# Fitting an antibody to an acidic cupin surface

The site on this target, a bacterial cupin domain-containing protein, mixes carboxylates and exposed loop backbone with nonpolar side chains. Covering polar groups strips away their water, so a binder must repay that cost while also fitting the nonpolar surface between them.

Target: MESFVVKRNACSHHEIFPGVHIYTAAGEAMMLSLVEFDPGAVVESHSHPHEQVGLLLEGELTFTIGDHQETVQPGDMWRIPGGVVHSAVAGDQPVKALDVFHPIREDYL

Starting antibody Fv: VH: QVQLVQSGAEVKKPGASVKVSCKASGYTLTYRYFHWVRQAPGQGLEYMGWIKLSRGNTNYAQKFQGRVTMTRDTSISTVYMEVRRLRSDDTAVYYCATRKLQDLVWGQGTLVTVSS VL: DIVMTQSPSSLSASVGDRVTITCRASQNIGLNLHWYQHEPGKAPKLLIYANSRLYGGVTSRFSGSGSGTDFTLTISTLQPEDFATYYCLQYGPYDITFGGGTKVDIK

In silico complex, binder last:
């Protein structure tokens, strides 16, 4: 049976880069990804066709999105159009973030 | 995590149909896309389309619209790909595949030979 | 729709040669370009993902470079096990686009 509520321990878990862990839950069209960064952990430059929006929950995260670089604080949000190259670096404390993808990242299932 | 096992080789005559199965095992299968790809002898990989287990929704590559039907049976976590009105140039190895992180998880392939 | 054009379609080379294979996308795909090796009778094997990142367990003889629309796979010193067909591919939001493949044959 498939529950409407996905508990944290029932999320799909992946370490997508060293020290970068995601916990995902998908519906038909959208995916939530809780992201946990160890201090200093890096999401190396990449791109994907999926639109990505997100929210910083804890810590400090520095994004490079296209040619733009900016450090975000808890409560700040981002929007990354599909196809845009981006990367992120965690500050010296643990980071928690929430990403939303549309369509779902099947690679993150 | 996810594994894909396909049905065995088939020999068909022109004008017939073939239906290849791909049984998935593992978890997180419901919303996963199951892709179908073929390779004719001496040719490159050719994308055919996808199906999802969730609602059986599909998307077919333009070349295969009208000749290919994909279906699923959620009770056995199996997807099917059927090619109708077979021609000799449909002779190929047919693969099902699904994405996992950086890579694709592939079925073992199913040889379909169309000969008169 | 994105078209991936690979060149050459085939080449002959000797063990020890440096081999380069190119892939051109019909539109900017950023770093969303991946390289696979395919031997007949086996499933395709991932070599390079996200343009230049070497997949775990793959020999460093393989390297990828480029961005946007023009990409190159390089085999620095060809070995007997490297005679295969190589594909570039990119992931769409739902589908997959393959290059036409490059067959690397023994000279």
């Amino acid at each position: 049976m498939e529950s409407f509520v996905v508990k944290r321990n029932a999320c799909s878990h992946h370490e997508i880069f060293p020290g970068v862990h995601i916990y995902t839950a998908a519906g038909e069209a959208m995916m939530l990804s809780l992201v946990e960064f160890d201090p200093g952990a890096v999401v190396e430059s990449h791109s994907h066709p999926h639109e990505q929006v997100g929210l910083l929950l804890e810590g400090e995260l520095t994004f490079t999105i296209g040619d733009h670089q900016e450090t975000v604080q808890p409560g700040d949000m981002w929007r990354i159009p599909g196809g845009v190259v981006h990367s992120a670096v965690a500050g010296d404390q643990p980071v928690k973030a929430l990403d939303v993808f549309h369509p779902i990242r099947e690679d993150y299932l | 995590q996810v594994q894909l096992v396909q049905s065995g080789a088939e020999v068909k005559k022109p004008g017939a149909s073939v239906k290849v199965s791909c049984k998935a095992s593992g978890y997180t299968l419901t919303y996963r896309y199951f892709h179908w790809v073929r390779q004719a002898p001496g040719q490159g990989l050719e994308y055919m389309g996808w199906i999802k287990l969730s609602r059986g929704n599909t998307n077919y590559a333009q070349k295969f619209q009208g000749r290919v039907t994909m279906t699923r049976d959620t009770s056995i976590s199996t997807v099917y790909m059927e090619v109708r009105r077979l021609r000799s140039d449909d002779t190929a190895v047919y693969y099902c595949a699904t994405r996992k992180l950086q890579d694709l998880v592939w079925g073992q392939g199913t040889l379909v030979t169309v000969s008169s | 729709d994105i078209v991936m054009t690979q060149s050459p379609s085939s080449l002959s080379a000797s063990v020890g040669d440096r081999v380069t294979i190119t892939c051109r996308a019909s539109q900017n795909i950023g770093l969303n370009l991946h390289w696979y090796q395919h031997e007949p009778g086996k499933a395709p094997k991932l070599l390079i993902y996200a343009n230049s990142r070497l997949y775990g367990g793959v020999t460093s003889r393989f390297s990828g470079s480029g961005s946007g629309t023009d990409f190159t796979l390089t085999i620095s010193t060809l070995q007997p096990e490297d005679f295969a067909t190589y594909y570039c591919l990119q992931y769409g939001p739902y589908d997959i686009t393959f290059g036409g493949g490059t067959k690397v044959d023994i000279k």

Binder residues carry H: for the heavy chain or L: for the light chain, and target residues have no prefix. Numbering is sequential along each chain. All structures and outcomes here are computed predictions, with no affinity measured. Each variant is built on the best design so far, the reference, and its mutations carry forward only if it ranks higher.

## 1. Leucine in place of H:Arg32

Carrying leucine in place of H:Arg32 in CDR-H1, the binder is predicted to bind far more weakly than the reference. The arginine lies against Leu109 and hydrogen-bonds to its backbone. A leucine side chain cannot make that bond, which may matter, but the variant yields no reliable structure to inspect.

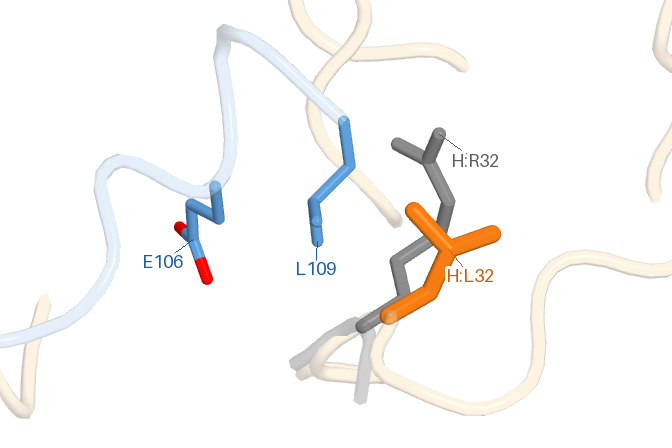
Leucine (orange) in place of H:Arg32 (gray), with target residues Glu106 and Leu109 in blue. Only one of the repeated predictions is pictured each time, with dashes for its possible hydrogen bonds; the text goes by what most predictions agree on, which may be fewer bonds.

## 2. Glutamate in place of H:Tyr33

Predicted affinity with glutamate in place of H:Tyr33 stands far below that of the reference. This CDR-H1 tyrosine rests on Ile104 and Glu106. The variant cannot be placed with confidence, so repulsion between the new carboxylate and Glu106 remains an inference.

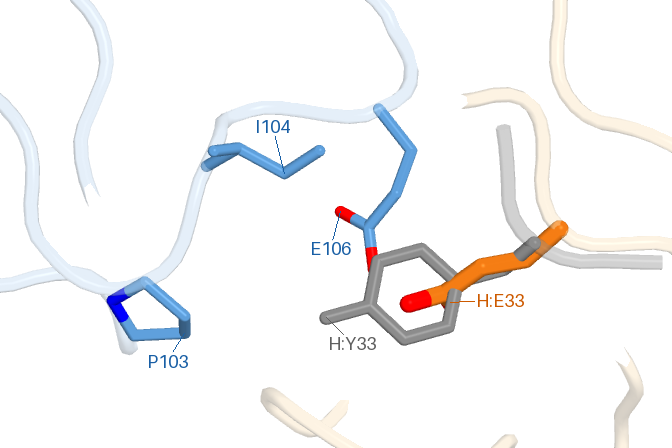
Glutamate in place of H:Tyr33, with target Pro103, Ile104 and Glu106.

## 3. Asparagine in place of L:Gly30, tyrosine in place of L:Arg53

With asparagine in place of L:Gly30 and tyrosine in place of L:Arg53, modelled affinity decreases. The CDR-L1 asparagine adds a hydrogen bond to the Gly83 backbone and leans on Val85. The CDR-L2 tyrosine still contacts Glu44 and Ser45 but gives up the Glu44 salt bridge. Other losses include the L:Ile29 backbone bond to Ser47, and neither mutation can be blamed alone.

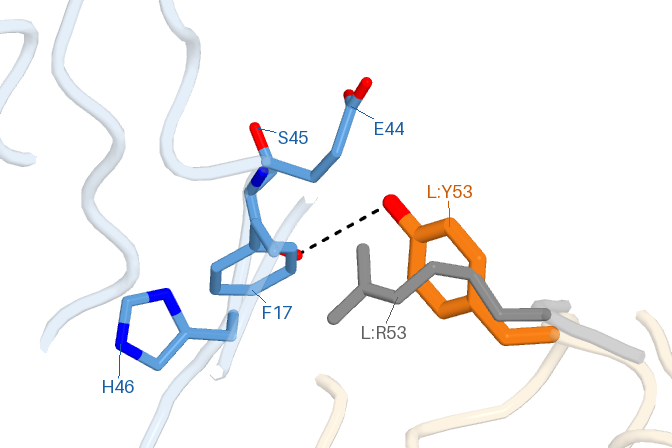
Tyrosine in place of L:Arg53, with target Glu44 and Ser45.

## 4. Lysine in place of both H:Tyr31 and H:Leu101

For lysine in place of both H:Tyr31 and H:Leu101, the direction of predicted binding is downward. H:Lys31 trades the ring's packing on Ala26, Gly27 and Glu28 for salt bridges to Glu2 and Glu28 and a bond to the Ala26 backbone. In CDR-H3, H:Lys101 hydrogen-bonds to His14 but loses leucine's packing on His14 and Tyr108 and its backbone bond to Asp107. The losses may outweigh the gains.

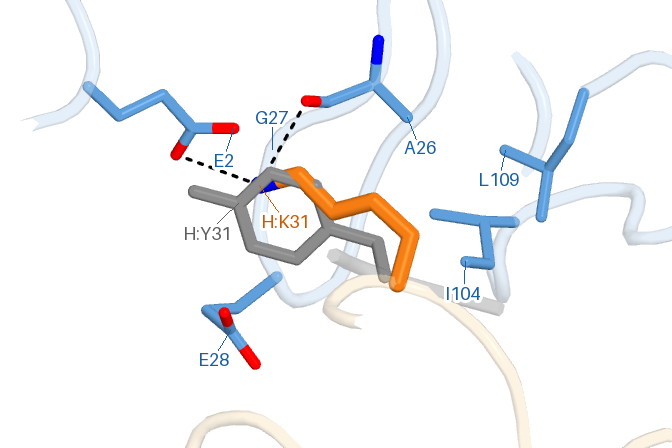
Lysine in place of H:Tyr31, with target Glu2, Ala26, Glu28 and Leu109.

## 5. Isoleucine in place of H:Ser54

Isoleucine goes in place of H:Ser54, and computed affinity worsens. The CDR-H2 serine hydrogen-bonds to Glu28, whereas isoleucine finds no lasting partner, and H:Asn57 also lets go of Glu28. A branched hydrocarbon is probably a poor neighbour for this carboxylate.

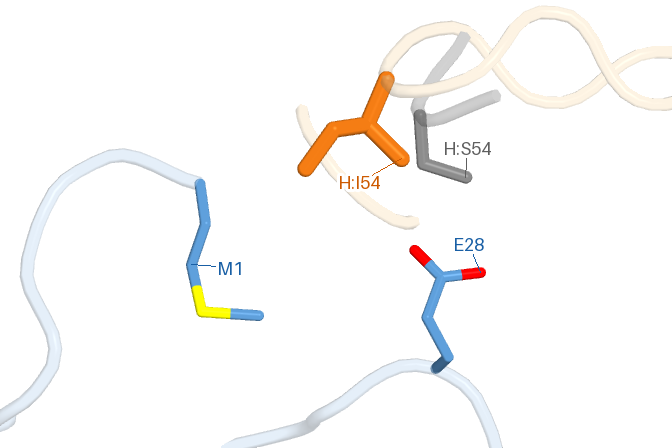
Isoleucine in place of H:Ser54, with target Met1 and Glu28.

## 6. Arginine in place of H:Tyr31

Carrying arginine in place of H:Tyr31, the binder forms a stronger predicted interaction and becomes the reference. Where tyrosine only packed, arginine forms salt bridges with Glu2 and Glu28, hydrogen-bonds to the Ala26 and Gly27 backbone, and lies against Leu109. Its guanidinium group offers both charge and hydrogen-bond donors, which seems to suit this patch. Lysine makes similar contacts in variant 4, casting suspicion on the accompanying H:Leu101 mutation.

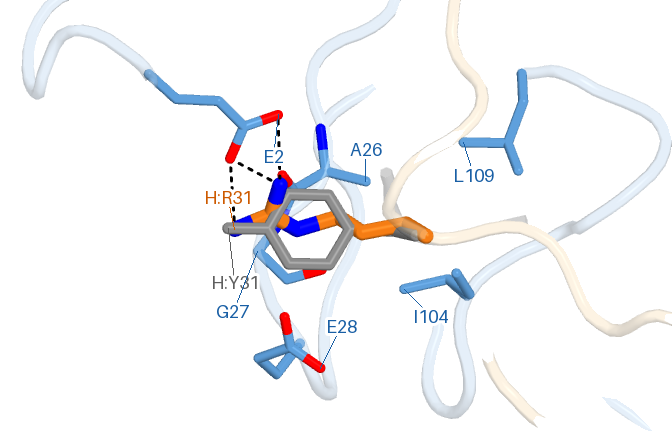
Arginine in place of H:Tyr31, with target Glu2, Ala26, Gly27 and Glu28.

## 7. Asparagine in place of H:Leu101, valine in place of L:Tyr91

Expected affinity with asparagine in place of H:Leu101 and valine in place of L:Tyr91 stands far below the reference. Asparagine only grazes His14 and Asp107, losing leucine's packing and backbone bond, and H:Arg99 loses a backbone bond to Glu106. The CDR-L3 position just brushes Pro49 before and after. The heavy-chain mutation looks the likelier cause, though it is not isolated.

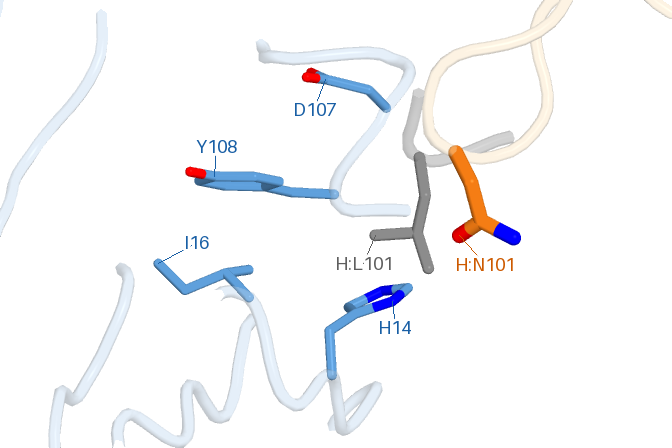
Asparagine in place of H:Leu101, with target His14, Ile16, Asp107 and Tyr108.

## 8. Arginine in place of H:Tyr33

With arginine in place of H:Tyr33, predicted affinity increases, and this variant becomes the reference. Packing on Ile104 goes, but arginine stays against the helical Glu106 and adds a salt bridge and a backbone hydrogen bond to it. These apparently outweigh the bonds that H:His35 and H:Thr98 lose to Glu106 and H:Ser54 loses to Glu28. Together with variant 2, this suggests that the sign of the charge matters here.

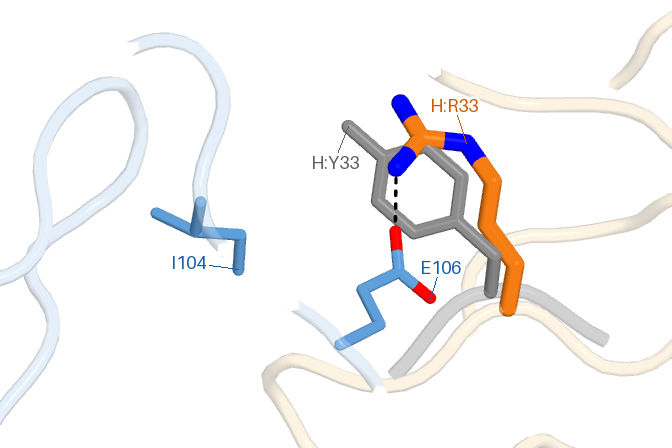
Arginine in place of H:Tyr33, with target Ile104 and Glu106.

## 9. Serine in place of L:Pro93

Serine in place of L:Pro93 sends modelled binding sharply downward. The CDR-L3 proline sits against Pro49 and Pro103, while serine scarcely reaches Pro49. CDR-L1 also loses contacts along Ser45, His46 and Ser47. Proline's rigid ring may both supply nonpolar surface and help seat the light chain.

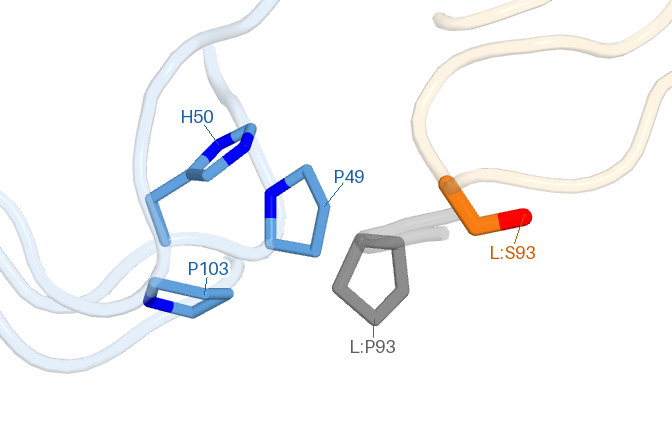
Serine in place of L:Pro93, with target Pro49, His50 and Pro103.

## 10. Arginine in place of H:Thr30, leucine in place of L:Arg53

Arginine goes in place of H:Thr30 and leucine in place of L:Arg53, and predicted affinity improves, so both enter the reference. In CDR-H1, a hydrogen bond to Glu2 becomes a salt bridge with packing. L:Leu53 keeps the packing on Glu44 without the salt bridge. The gain at Glu2 is a plausible explanation, but the two contributions cannot be separated.

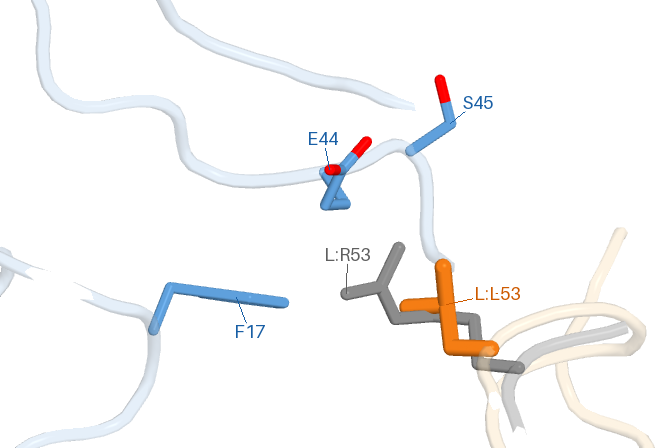
Leucine in place of L:Arg53, with target Phe17, Glu44 and Ser45.

## 11. Asparagine in place of H:Arg55

Carrying asparagine in place of H:Arg55, the binder roughly matches the reference in predicted binding, so arginine stays. A CDR-H2 salt bridge to Glu28 dwindles to a glancing contact. It may be dispensable because H:Lys52 also pairs with that carboxylate.

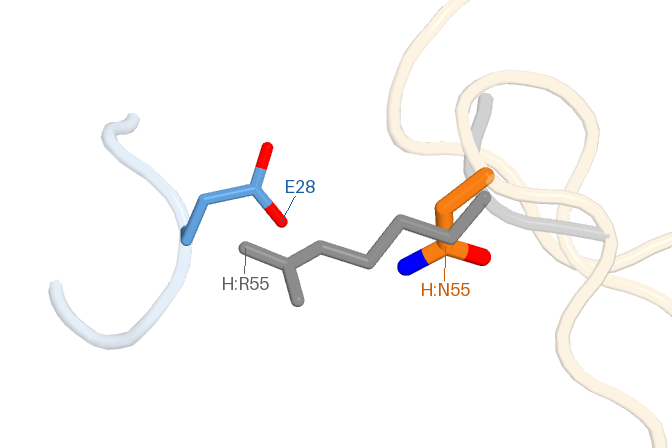
Asparagine in place of H:Arg55, with target Glu28.

## 12. Serine in place of H:Thr28

Computed affinity with serine in place of H:Thr28 stands about level with the reference, which is kept. Either residue rests on Leu109 from this CDR-H1 position, so threonine's extra methyl group appears to add little.

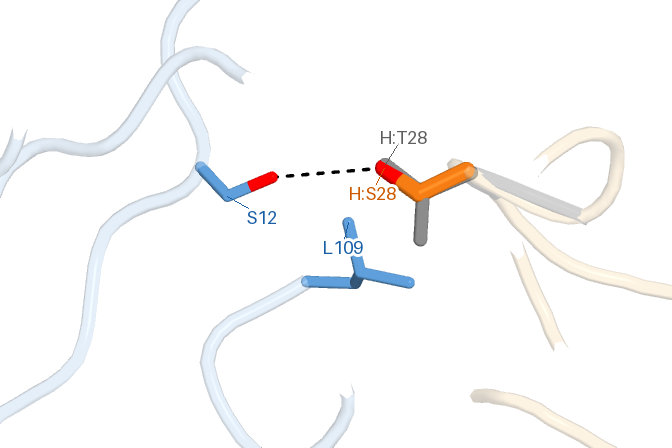
Serine in place of H:Thr28, with target Ser12 and Leu109.

## 13. Tryptophan in place of L:Tyr91, methionine in place of L:Gly92

With tryptophan in place of L:Tyr91 and methionine in place of L:Gly92, predicted affinity decreases steeply. Tryptophan, like tyrosine, only skims Pro49, while methionine makes fuller contact with it than glycine does. H:Arg30 loses its packing on Glu2, but the contacts do not explain so large a fall. The added bulk might strain CDR-L3.

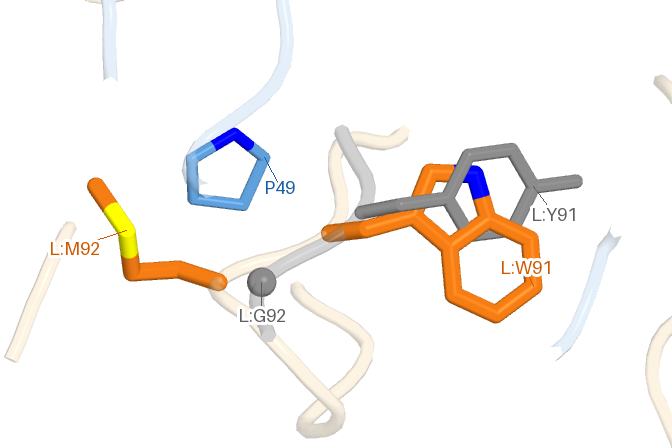
Tryptophan in place of L:Tyr91 and methionine in place of L:Gly92, with target Pro49.

## 14. Isoleucine in place of L:Tyr94

For isoleucine in place of L:Tyr94, expected binding moves strongly downward. The CDR-L3 tyrosine lies against Pro103, whereas isoleucine holds no consistent contact. Contacts around Glu106 also rearrange, with H:Arg33 losing its backbone bond. Aromatic rings pair well with proline, and the shorter side chain probably cannot substitute.

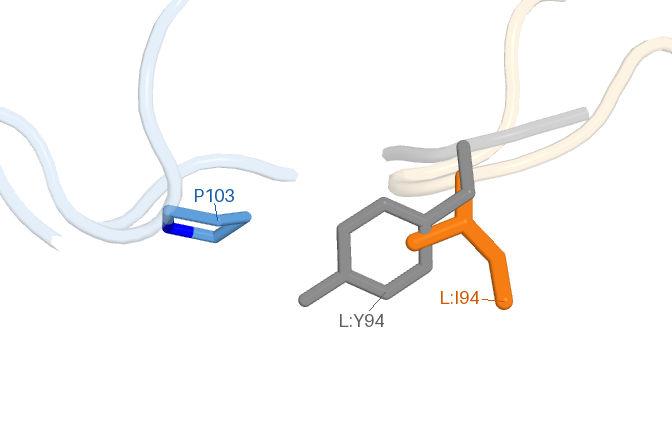
Isoleucine in place of L:Tyr94, with target Pro103.

## 15. Leucine in place of L:Ile29

Leucine goes in place of L:Ile29, and modelled affinity is roughly maintained, leaving the reference unchanged. This CDR-L1 position bonds to Ser47 through its backbone in both designs, which likely explains the tolerance.

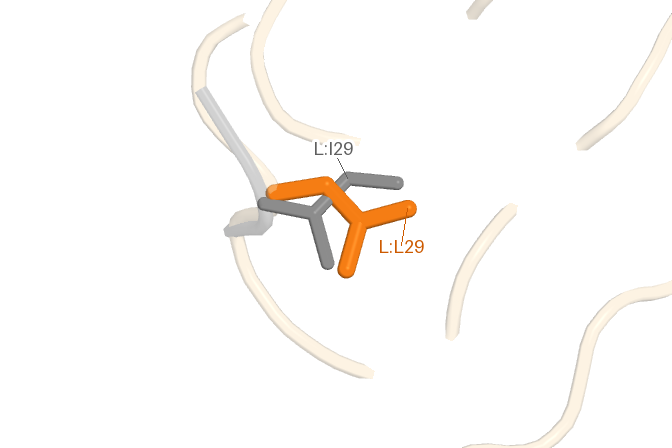
Leucine in place of L:Ile29, with no target residue near enough to draw.

## 16. Threonine in place of H:Leu101, alanine in place of L:Pro93

Carrying threonine in place of H:Leu101 and alanine in place of L:Pro93, the binder forms a far weaker predicted interaction than the reference. The leucine engages His14 and the Asp107 backbone, and the proline meets Pro49. No trustworthy arrangement emerges for the variant, so its contacts are unknown, and either mutation or both could be responsible.

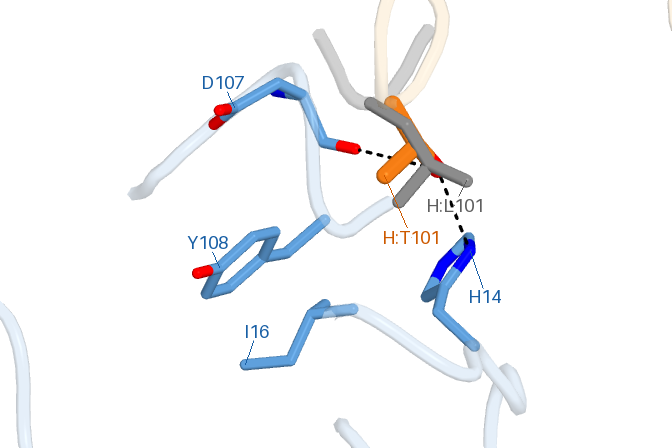
Threonine in place of H:Leu101, with target His14, Ile16, Asp107 and Tyr108.

## The resulting design

The best design is variant 10, predicted to bind far better than the start. It has arginine in place of H:Thr30, H:Tyr31 and H:Tyr33, and leucine in place of L:Arg53.

Final sequence: VH: QVQLVQSGAEVKKPGASVKVSCKASGYTLRRRRFHWVRQAPGQGLEYMGWIKLSRGNTNYAQKFQGRVTMTRDTSISTVYMEVRRLRSDDTAVYYCATRKLQDLVWGQGTLVTVSS VL: DIVMTQSPSSLSASVGDRVTITCRASQNIGLNLHWYQHEPGKAPKLLIYANSLLYGGVTSRFSGSGSGTDFTLTISTLQPEDFATYYCLQYGPYDITFGGGTKVDIK

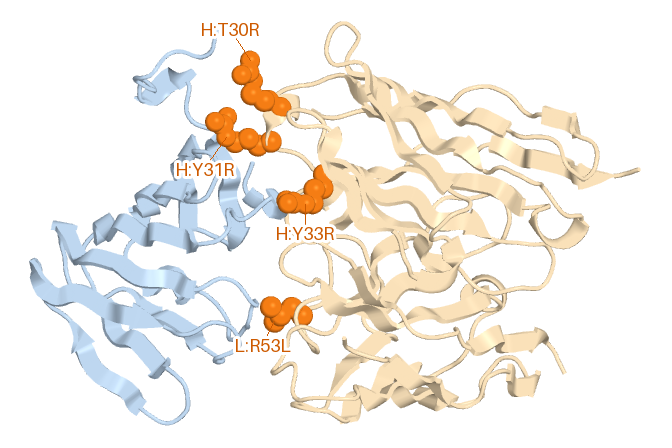
The final complex, with the target pale blue, the binder pale orange and the side chains that differ from the start as orange spheres.

## What this target wants

The predictions favor an arginine-rich CDR-H1. H:Arg31 pairs with Glu2 and bonds to nearby backbone, H:Arg32 holds Leu109, and H:Arg33 pairs with Glu106. H:Arg30 also reaches Glu2, though its benefit is not isolated. Some salt bridges appear optional, namely those from H:Arg55 to Glu28 and from L:Arg53 to Glu44.

Elsewhere they favor shape and nonpolar contact: L:Pro93 against Pro49, aromatic L:Tyr94 against Pro103, and probably H:Leu101 against His14, although that leucine is only ever mutated alongside another residue. CDR-L1 holds Ser47 through its backbone, and conservative swaps at L:Ile29 and H:Thr28 change little.

They disfavor leucine in place of H:Arg32, an acid facing Glu106, and isoleucine in place of H:Ser54 beside Glu28. They also argue against polar replacements for H:Leu101, removing the rings of L:Pro93 or L:Tyr94, and enlarging L:Tyr91 and L:Gly92 together.